Student: The target is a polymerase nucleotidyl transferase domain-containing protein from unclassified Elusimicrobiota.

Target sequence: MAKTQNKIKEIIKEYIVLLSQDIEIRKIILFGSFAKGKHYKDSDIDLAIISPDFRDKDHIENMKFLIYKTINLEGPPIEPLPYTPEEYKKCDSRSFLAEIKRTGKVIFSH

Starting nanobody: QVQLQESGGGLVQAGGSLRLSCAASGSSISILDVDWDRQAPGKQRELVATISTGGRTTYADSVKGRFTISRDNAKNTVYLQMNSLKPEDTAVYYCNANLLTTILGGTRYWGQGTQVTVSS

Structure prediction before any mutation:
Amino acid sequence: MAKTQNKIKEIIKEYIVLLSQDIEIRKIILFGSFAKGKHYKDSDIDLAIISPDFRDKDHIENMKFLIYKTINLEGPPIEPLPYTPEEYKKCDSRSFLAEIKRTGKVIFSH
Amino acid sequence: QVQLQESGGGLVQAGGSLRLSCAASGSSISILDVDWDRQAPGKQRELVATISTGGRTTYADSVKGRFTISRDNAKNTVYLQMNSLKPEDTAVYYCNANLLTTILGGTRYWGQGTQVTVSS
Repeated sequence: MAKTQNKIKEIIKEYIVLLSQDIEIRKIILFGSFAKGKHYKDSDIDLAIISPDFRDKDHIENMKFLIYKTINLEGPPIEPLPYTPEEYKKCDSRSFLAEIKRTGKVIFSH
Repeated sequence: QVQLQESGGGLVQAGGSLRLSCAASGSSISILDVDWDRQAPGKQRELVATISTGGRTTYADSVKGRFTISRDNAKNTVYLQMNSLKPEDTAVYYCNANLLTTILGGTRYWGQGTQVTVSS
């Protein structure tokens, strides 16, 4: 259990470093089961990635980029979601992003 | 893999100047807090200068007014401009960088060091 949690932390930090080479990272939020402390060994790592670089491409392209950056990481799968800073600031209170903001944990902010 | 490479060290007479460089690969320097440390023979490693991701800087009292740390994100490099050098500045200078997170802890990366020797 303790070694698995340390491995998860290191994988997330490795992902942050990897993304930083290609996009300006404004904020990263851990959400879902890991943020609530209700994860199992096979649970996905759910991350919301806020970047101004997501303004310039459609959602599918941003998703493909984020997912392709996970392919060589060893551990539980990272399930990334892209958002712009504007989406982060102004979201409908019923949106999935609003739920992420209420229940998630900010792990990196620039 | 994040790697840091120092350069710019050498031999200089007292009163002279050197500029050290710390070039990063495997990460953007823009997400890292970067420190310069130094270690003289037989002494403990000491913090010399820091620069945060937001650009805030700090300096050891022994180098204030003489040393300037700066960041160039486009070149992925942090610099230490060292002016008015004294023999007591003789040391191996180490660049190190810290990825700080709010709840996952930090991860620190170290360079190999570059020798600075100030002759009297």

All structures and binding effects here are predicted, not measured.

Numbering each chain sequentially, the binder's Ile103 in CDR3 rests against target Lys105 and Ile107. How does isoleucine 103 to histidine compare with the starting template?

Tutor: It probably underperforms the template. No reliable bound arrangement emerges, so I can only infer that a polar ring suits this spot less well than a branched hydrocarbon.

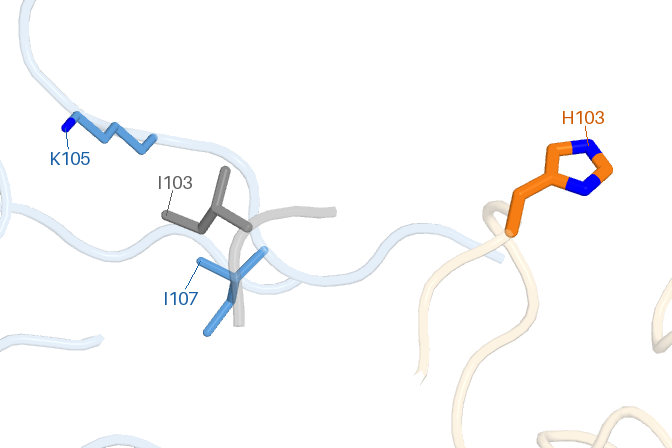
Isoleucine 103 to histidine is overlaid on the template's pose, with the old side chain gray, the new one orange, and target Lys105 and Ile107 blue. The close-ups each come from a single predicted structure, whose polar contacts are dashed; only those that persist from model to model count as bonds in the text.

Student: At that same contact, what does isoleucine 103 to proline do to the bound state?

Tutor: It is predicted to destabilise it, and the binder's placement is again uncertain. Proline restricts the backbone and removes its amide hydrogen, which may distort the loop.

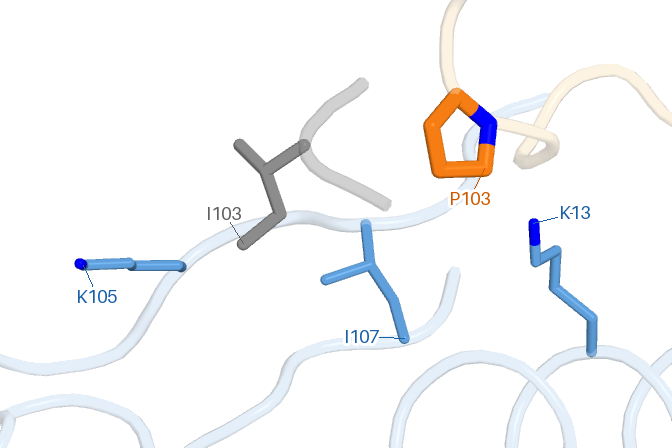
Isoleucine 103 to proline is overlaid on the template's pose beside target Lys13, Lys105 and Ile107.

Student: Leu100 in CDR3 only grazes target Phe108. Does leucine 100 to lysine enhance binding?

Tutor: Yes, predicted binding is greatly enhanced, and this becomes the template. Lysine also just grazes Phe108, so contacts don't explain the gain. A largely exposed position may prefer a charged side chain to a greasy one.

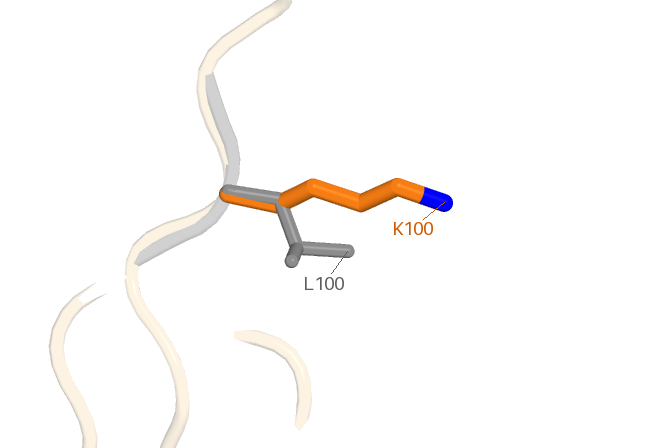
Leucine 100 to lysine is shown with no target residue near enough to draw.

Student: Gly106 in CDR3 brushes target Lys13. Does glycine 106 to aspartate leave affinity intact?

Tutor: Predicted affinity actually increases, so the swap is kept. Aspartate still only brushes Lys13, and binder Ile31 loses contact with target Ile16. Longer-range attraction between the acid and the lysine is a possible reason for the gain.

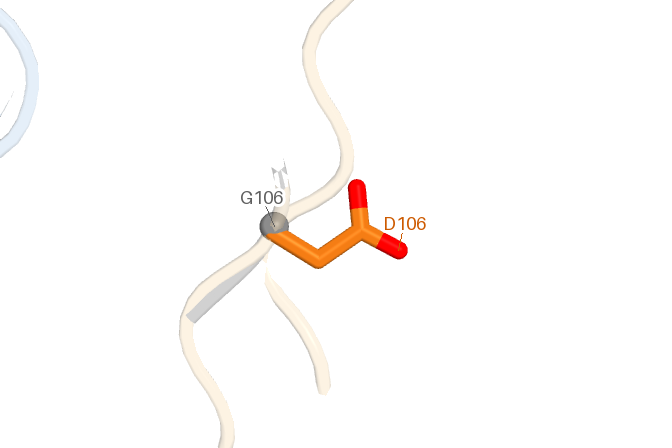
Glycine 106 to aspartate appears with no target residue in drawing range.

Student: Its binder neighbour Gly105 also lightly touches target Lys13. What is the outcome of glycine 105 to serine?

Tutor: Severely impaired binding is predicted. Serine hydrogen-bonds to Lys13 through both backbone and side chain, but binder Thr101 leaves that lysine, and hydrogen bonds from binder Gly26 to target Gln21 and binder Thr102 to target Ile107 disappear. The loop may need glycine's flexibility.

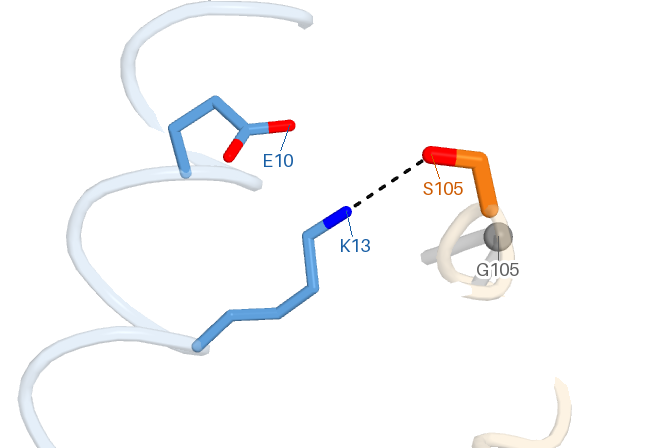
Glycine 105 to serine is shown with target Glu10 and Lys13.

Student: Leu99 in CDR3 lies against target Lys13 and Phe108. Does leucine 99 to aspartate improve affinity?

Tutor: No, computed affinity drops sharply, with no dependable pose. A short acid probably cannot replace leucine's nonpolar packing against the aromatic ring and the lysine's hydrocarbon stem.

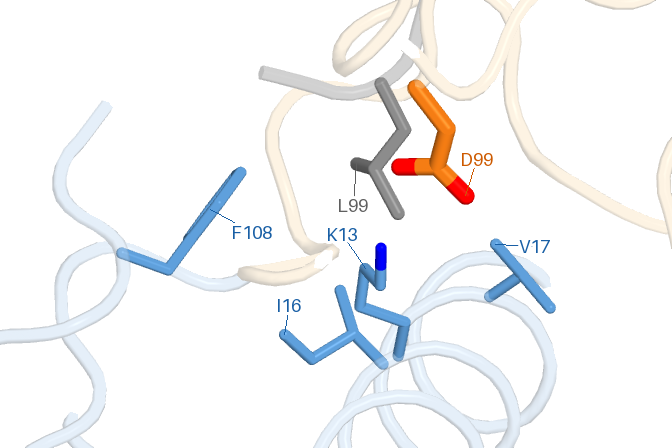
Leucine 99 to aspartate is overlaid on the template's pose near target Lys13, Ile16, Val17 and Phe108.

Student: Back at binder Gly105, on the edge of target Lys13, how does glycine 105 to proline compare with the template?

Tutor: It probably falls far short. Proline meets target Lys9 and makes a backbone hydrogen bond to Lys13, while binder Ile31 regains target Ile16. However, binder Thr101 and Thr102 suffer the same losses as with serine, and binder Ser27 leaves target Val17. A rigid ring may displace the loop.

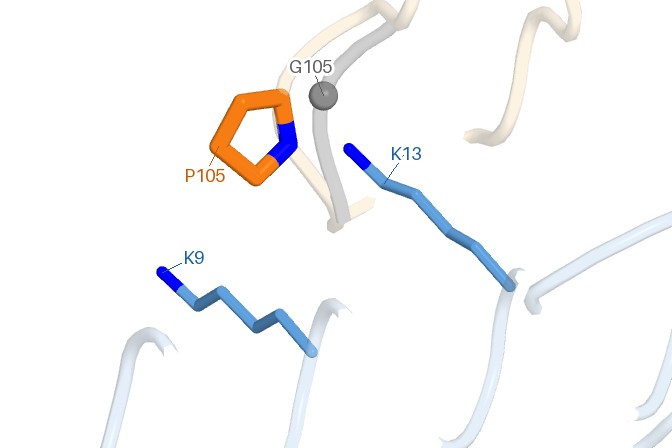
Glycine 105 to proline is shown with target Lys9 and Lys13.

Student: Binder Lys100 scarcely reaches target Phe108. How does lysine 100 to serine affect the bound state?

Tutor: The modelled complex is destabilised. Serine has the same faint contact, while binder Ile31 gains target Ile16 and binder Ser27 loses target Val17. Polarity alone seems not to reproduce lysine's benefit.

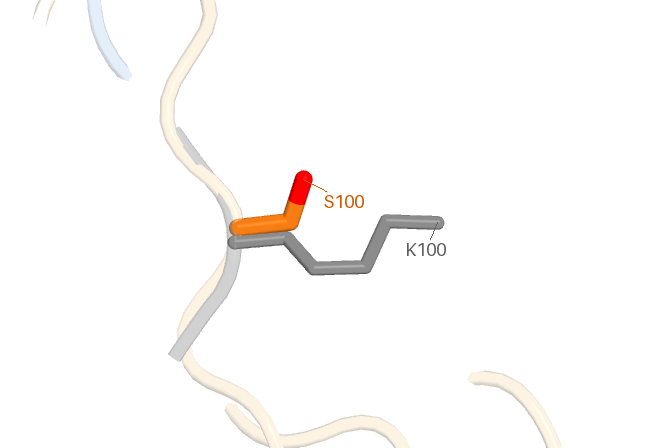
Lysine 100 to serine is shown with no target residue close enough to include.

Student: Ile31 in CDR1 nestles against target Val17, Ser20 and Phe108. Is binding enhanced by isoleucine 31 to leucine?

Tutor: No, it is expected to diminish. Leucine keeps all three partners, so the contacts give no explanation. Isoleucine's branching near the backbone may fit more snugly.

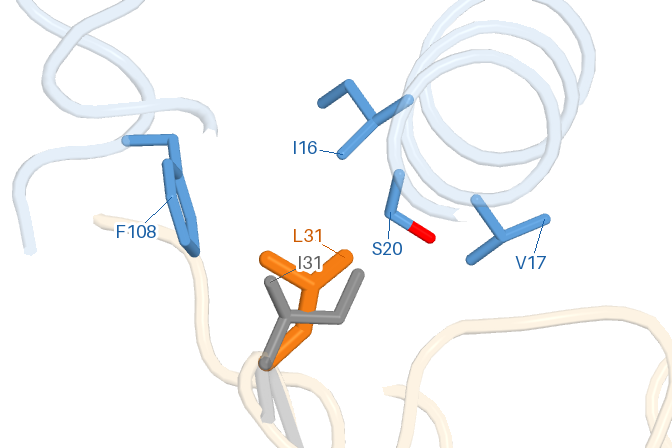
Isoleucine 31 to leucine is shown among target Ile16, Val17, Ser20 and Phe108.

Student: Ser27 in CDR1 touches target Val17 and hydrogen-bonds to target Ser20. Does affinity survive serine 27 to asparagine?

Tutor: No, predicted affinity falls steeply. Asparagine loses the hydrogen bond and only skims target Val17, Ser20 and Gln21. Packing also lapses between binder Ile31 and target Val17, and between binder Thr102 and target Ile107. The larger amide probably cannot fit where the hydroxyl does.

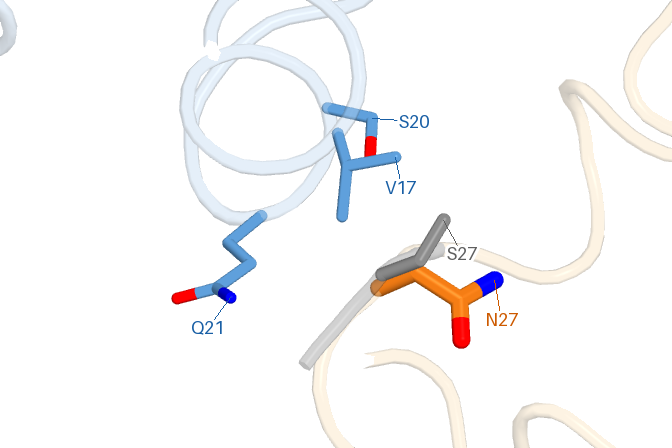
Serine 27 to asparagine is shown with target Val17, Ser20 and Gln21.

Student: Binder Ser28 sits against target Ser20 and hydrogen-bonds to it through the backbone. What follows from serine 28 to glutamine?

Tutor: Binding is predicted to be badly impaired. Both contacts persist, but binder Ile31 loses target Val17. Extra bulk may nudge CDR1 along the target helix, though the local contacts don't show why.

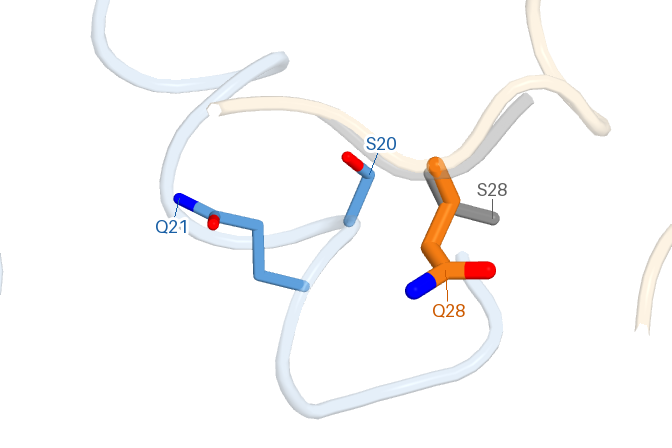
Serine 28 to glutamine is shown beside target Ser20 and Gln21.

Student: Returning to binder Ile103, against target Lys105 and Ile107, does isoleucine 103 to arginine improve affinity?

Tutor: No, expected affinity drops heavily, and no trustworthy pose results. All three replacements suggest a need for isoleucine's nonpolar shape, and arginine may also be repelled by target Lys105.

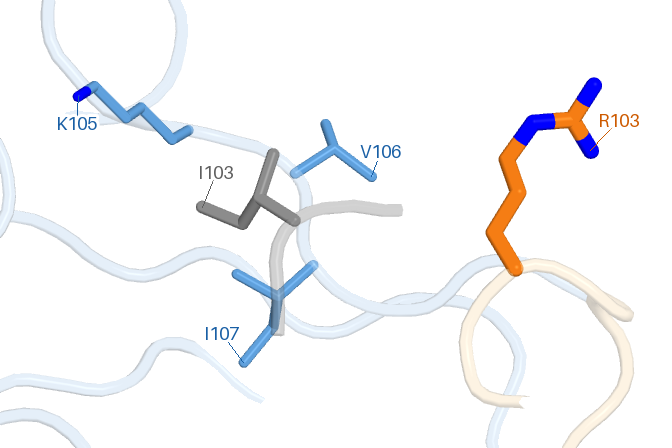
Isoleucine 103 to arginine is overlaid on the template's pose by target Lys105, Val106 and Ile107.

Student: Thr53 in CDR2 makes marginal contact with target His110. How does threonine 53 to leucine fare against the template?

Tutor: It probably outperforms it, and becomes the new template. Leucine settles against target Phe108 and His110, and binder Ile31 gains target Ile16. Covering those rings plausibly outweighs two losses: binder Ser27's packing with target Val17, and a hydrogen bond from binder Thr102 to target Ile107.

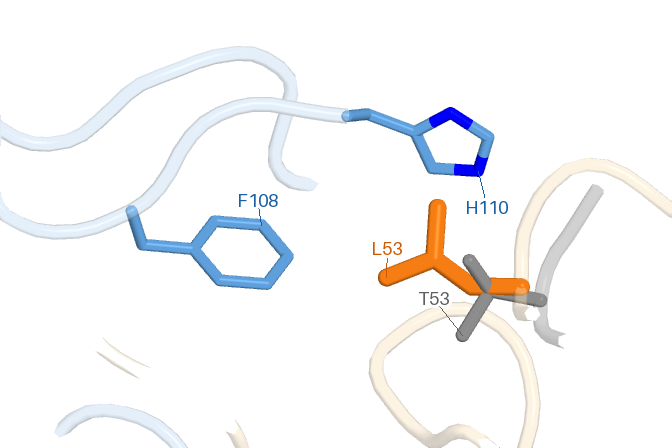
Threonine 53 to leucine is shown with target Phe108 and His110.

Student: Binder Gly105 still hardly touches target Lys13. What does glycine 105 to alanine do to the bound state?

Tutor: It is strongly destabilised in the prediction. A backbone hydrogen bond to Lys13 forms, but binder Leu99, Thr101 and Thr102 lose packing with target Phe108, Lys13 and Ile107, respectively. Since even a methyl group is costly, the loop likely needs a backbone shape that favors glycine.

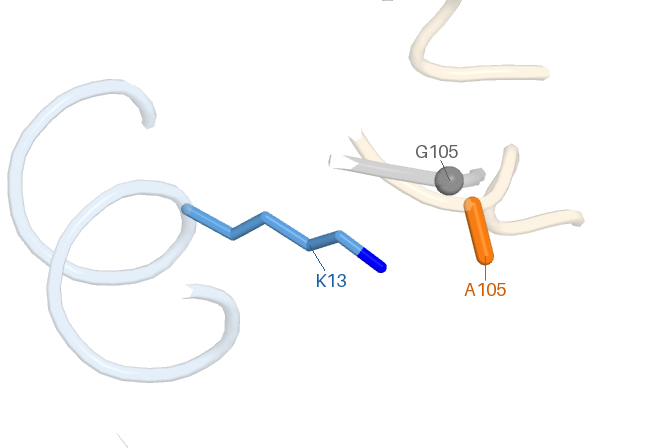
Glycine 105 to alanine is shown beside target Lys13.

Student: Binder Lys100 now skims target Ile107 and Phe108. Does lysine 100 to methionine enhance binding?

Tutor: No, modelled binding is diminished. Methionine only grazes Phe108. It is long like lysine but neutral like leucine and serine, which points to positive charge as the useful feature, although no charged partner is evident.

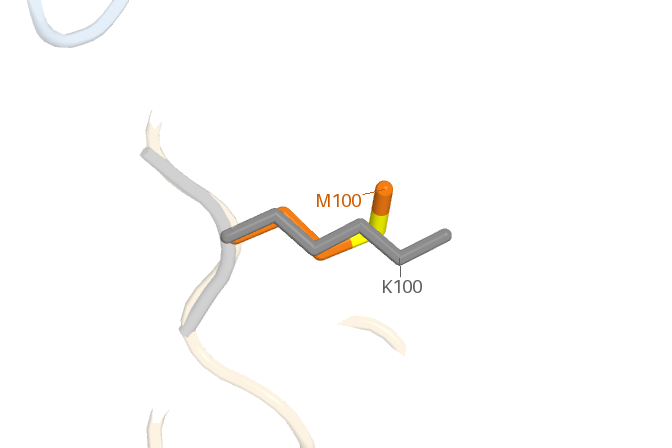
Lysine 100 to methionine appears with no target residue near enough to draw.

Student: The backbone of Gly26 in CDR1 hydrogen-bonds to target Gln21. Does glycine 26 to valine leave affinity intact?

Tutor: No, computed affinity drops a long way. That bond remains, but binder Ile31 loses packing with target Val17, as does binder Leu104 with target Lys13. A branched residue may reshape CDR1 and shift the binder.

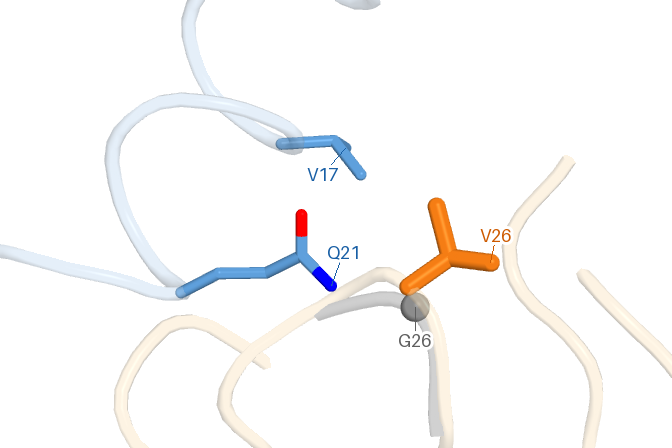
Glycine 26 to valine is shown with target Val17 and Gln21.

Student: Tyr109 in CDR3 just reaches target Val17. How would you characterise tyrosine 109 to isoleucine?

Tutor: Predicted binding is greatly impaired. Isoleucine makes no lasting target contact. Binder Ser30 loses its backbone hydrogen bond to target His110, and binder Thr101 and Thr102 lose packing with target Lys13 and Ile107. The tyrosine may support the binding loops from within the nanobody.

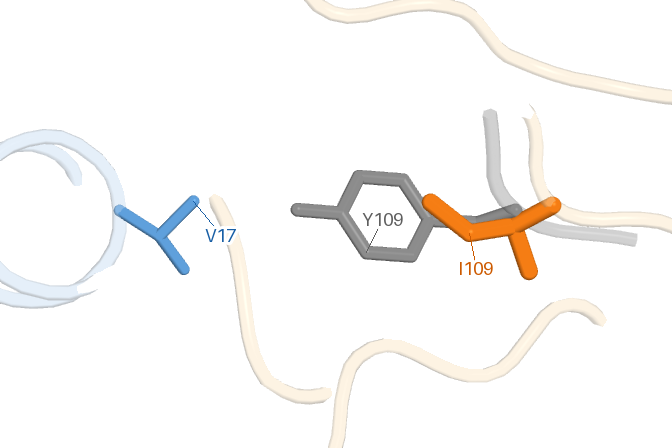
Tyrosine 109 to isoleucine is shown near target Val17.

Student: Which design comes out best, and what does this target want from a binder?

Tutor: The best combines leucine 100 to lysine, glycine 106 to aspartate and threonine 53 to leucine, and is predicted to bind far better than the start.

Final sequence: QVQLQESGGGLVQAGGSLRLSCAASGSSISILDVDWDRQAPGKQRELVATISLGGRTTYADSVKGRFTISRDNAKNTVYLQMNSLKPEDTAVYYCNANLKTTILGDTRYWGQGTQVTVSS

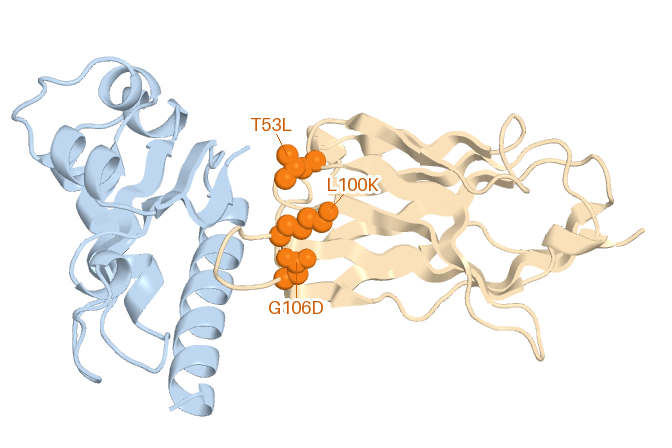
The final complex shows the target in pale blue and the binder in pale orange, with the changed side chains as orange spheres.

Tutor: The predictions favor nonpolar side chains against the target's helix and strand. Binder Ile31 covers target Ile16, Val17 and Phe108, and binder Leu53 and Leu99 also meet that phenylalanine. Binder Ile103 and Leu104 share target Ile107, with Leu104 also reaching target Lys9, Ile12 and Lys13.

Hydrogen bonds tie binder Thr102 to the backbone of target Val106 and Ile107, CDR3 to target Lys13, and CDR1 to target Ser20, Gln21 and His110. At the binder's fringe, the predictions favor lysine at 100 and aspartate at 106.

They also favor keeping binder Gly26, Ser27, Ser28 and Gly105 small, and Tyr109 in place. They disfavor aspartate at 99, histidine, proline or arginine at 103, and even leucine at 31. As position 105 suggests, an added hydrogen bond is a poor trade when the surrounding contacts loosen.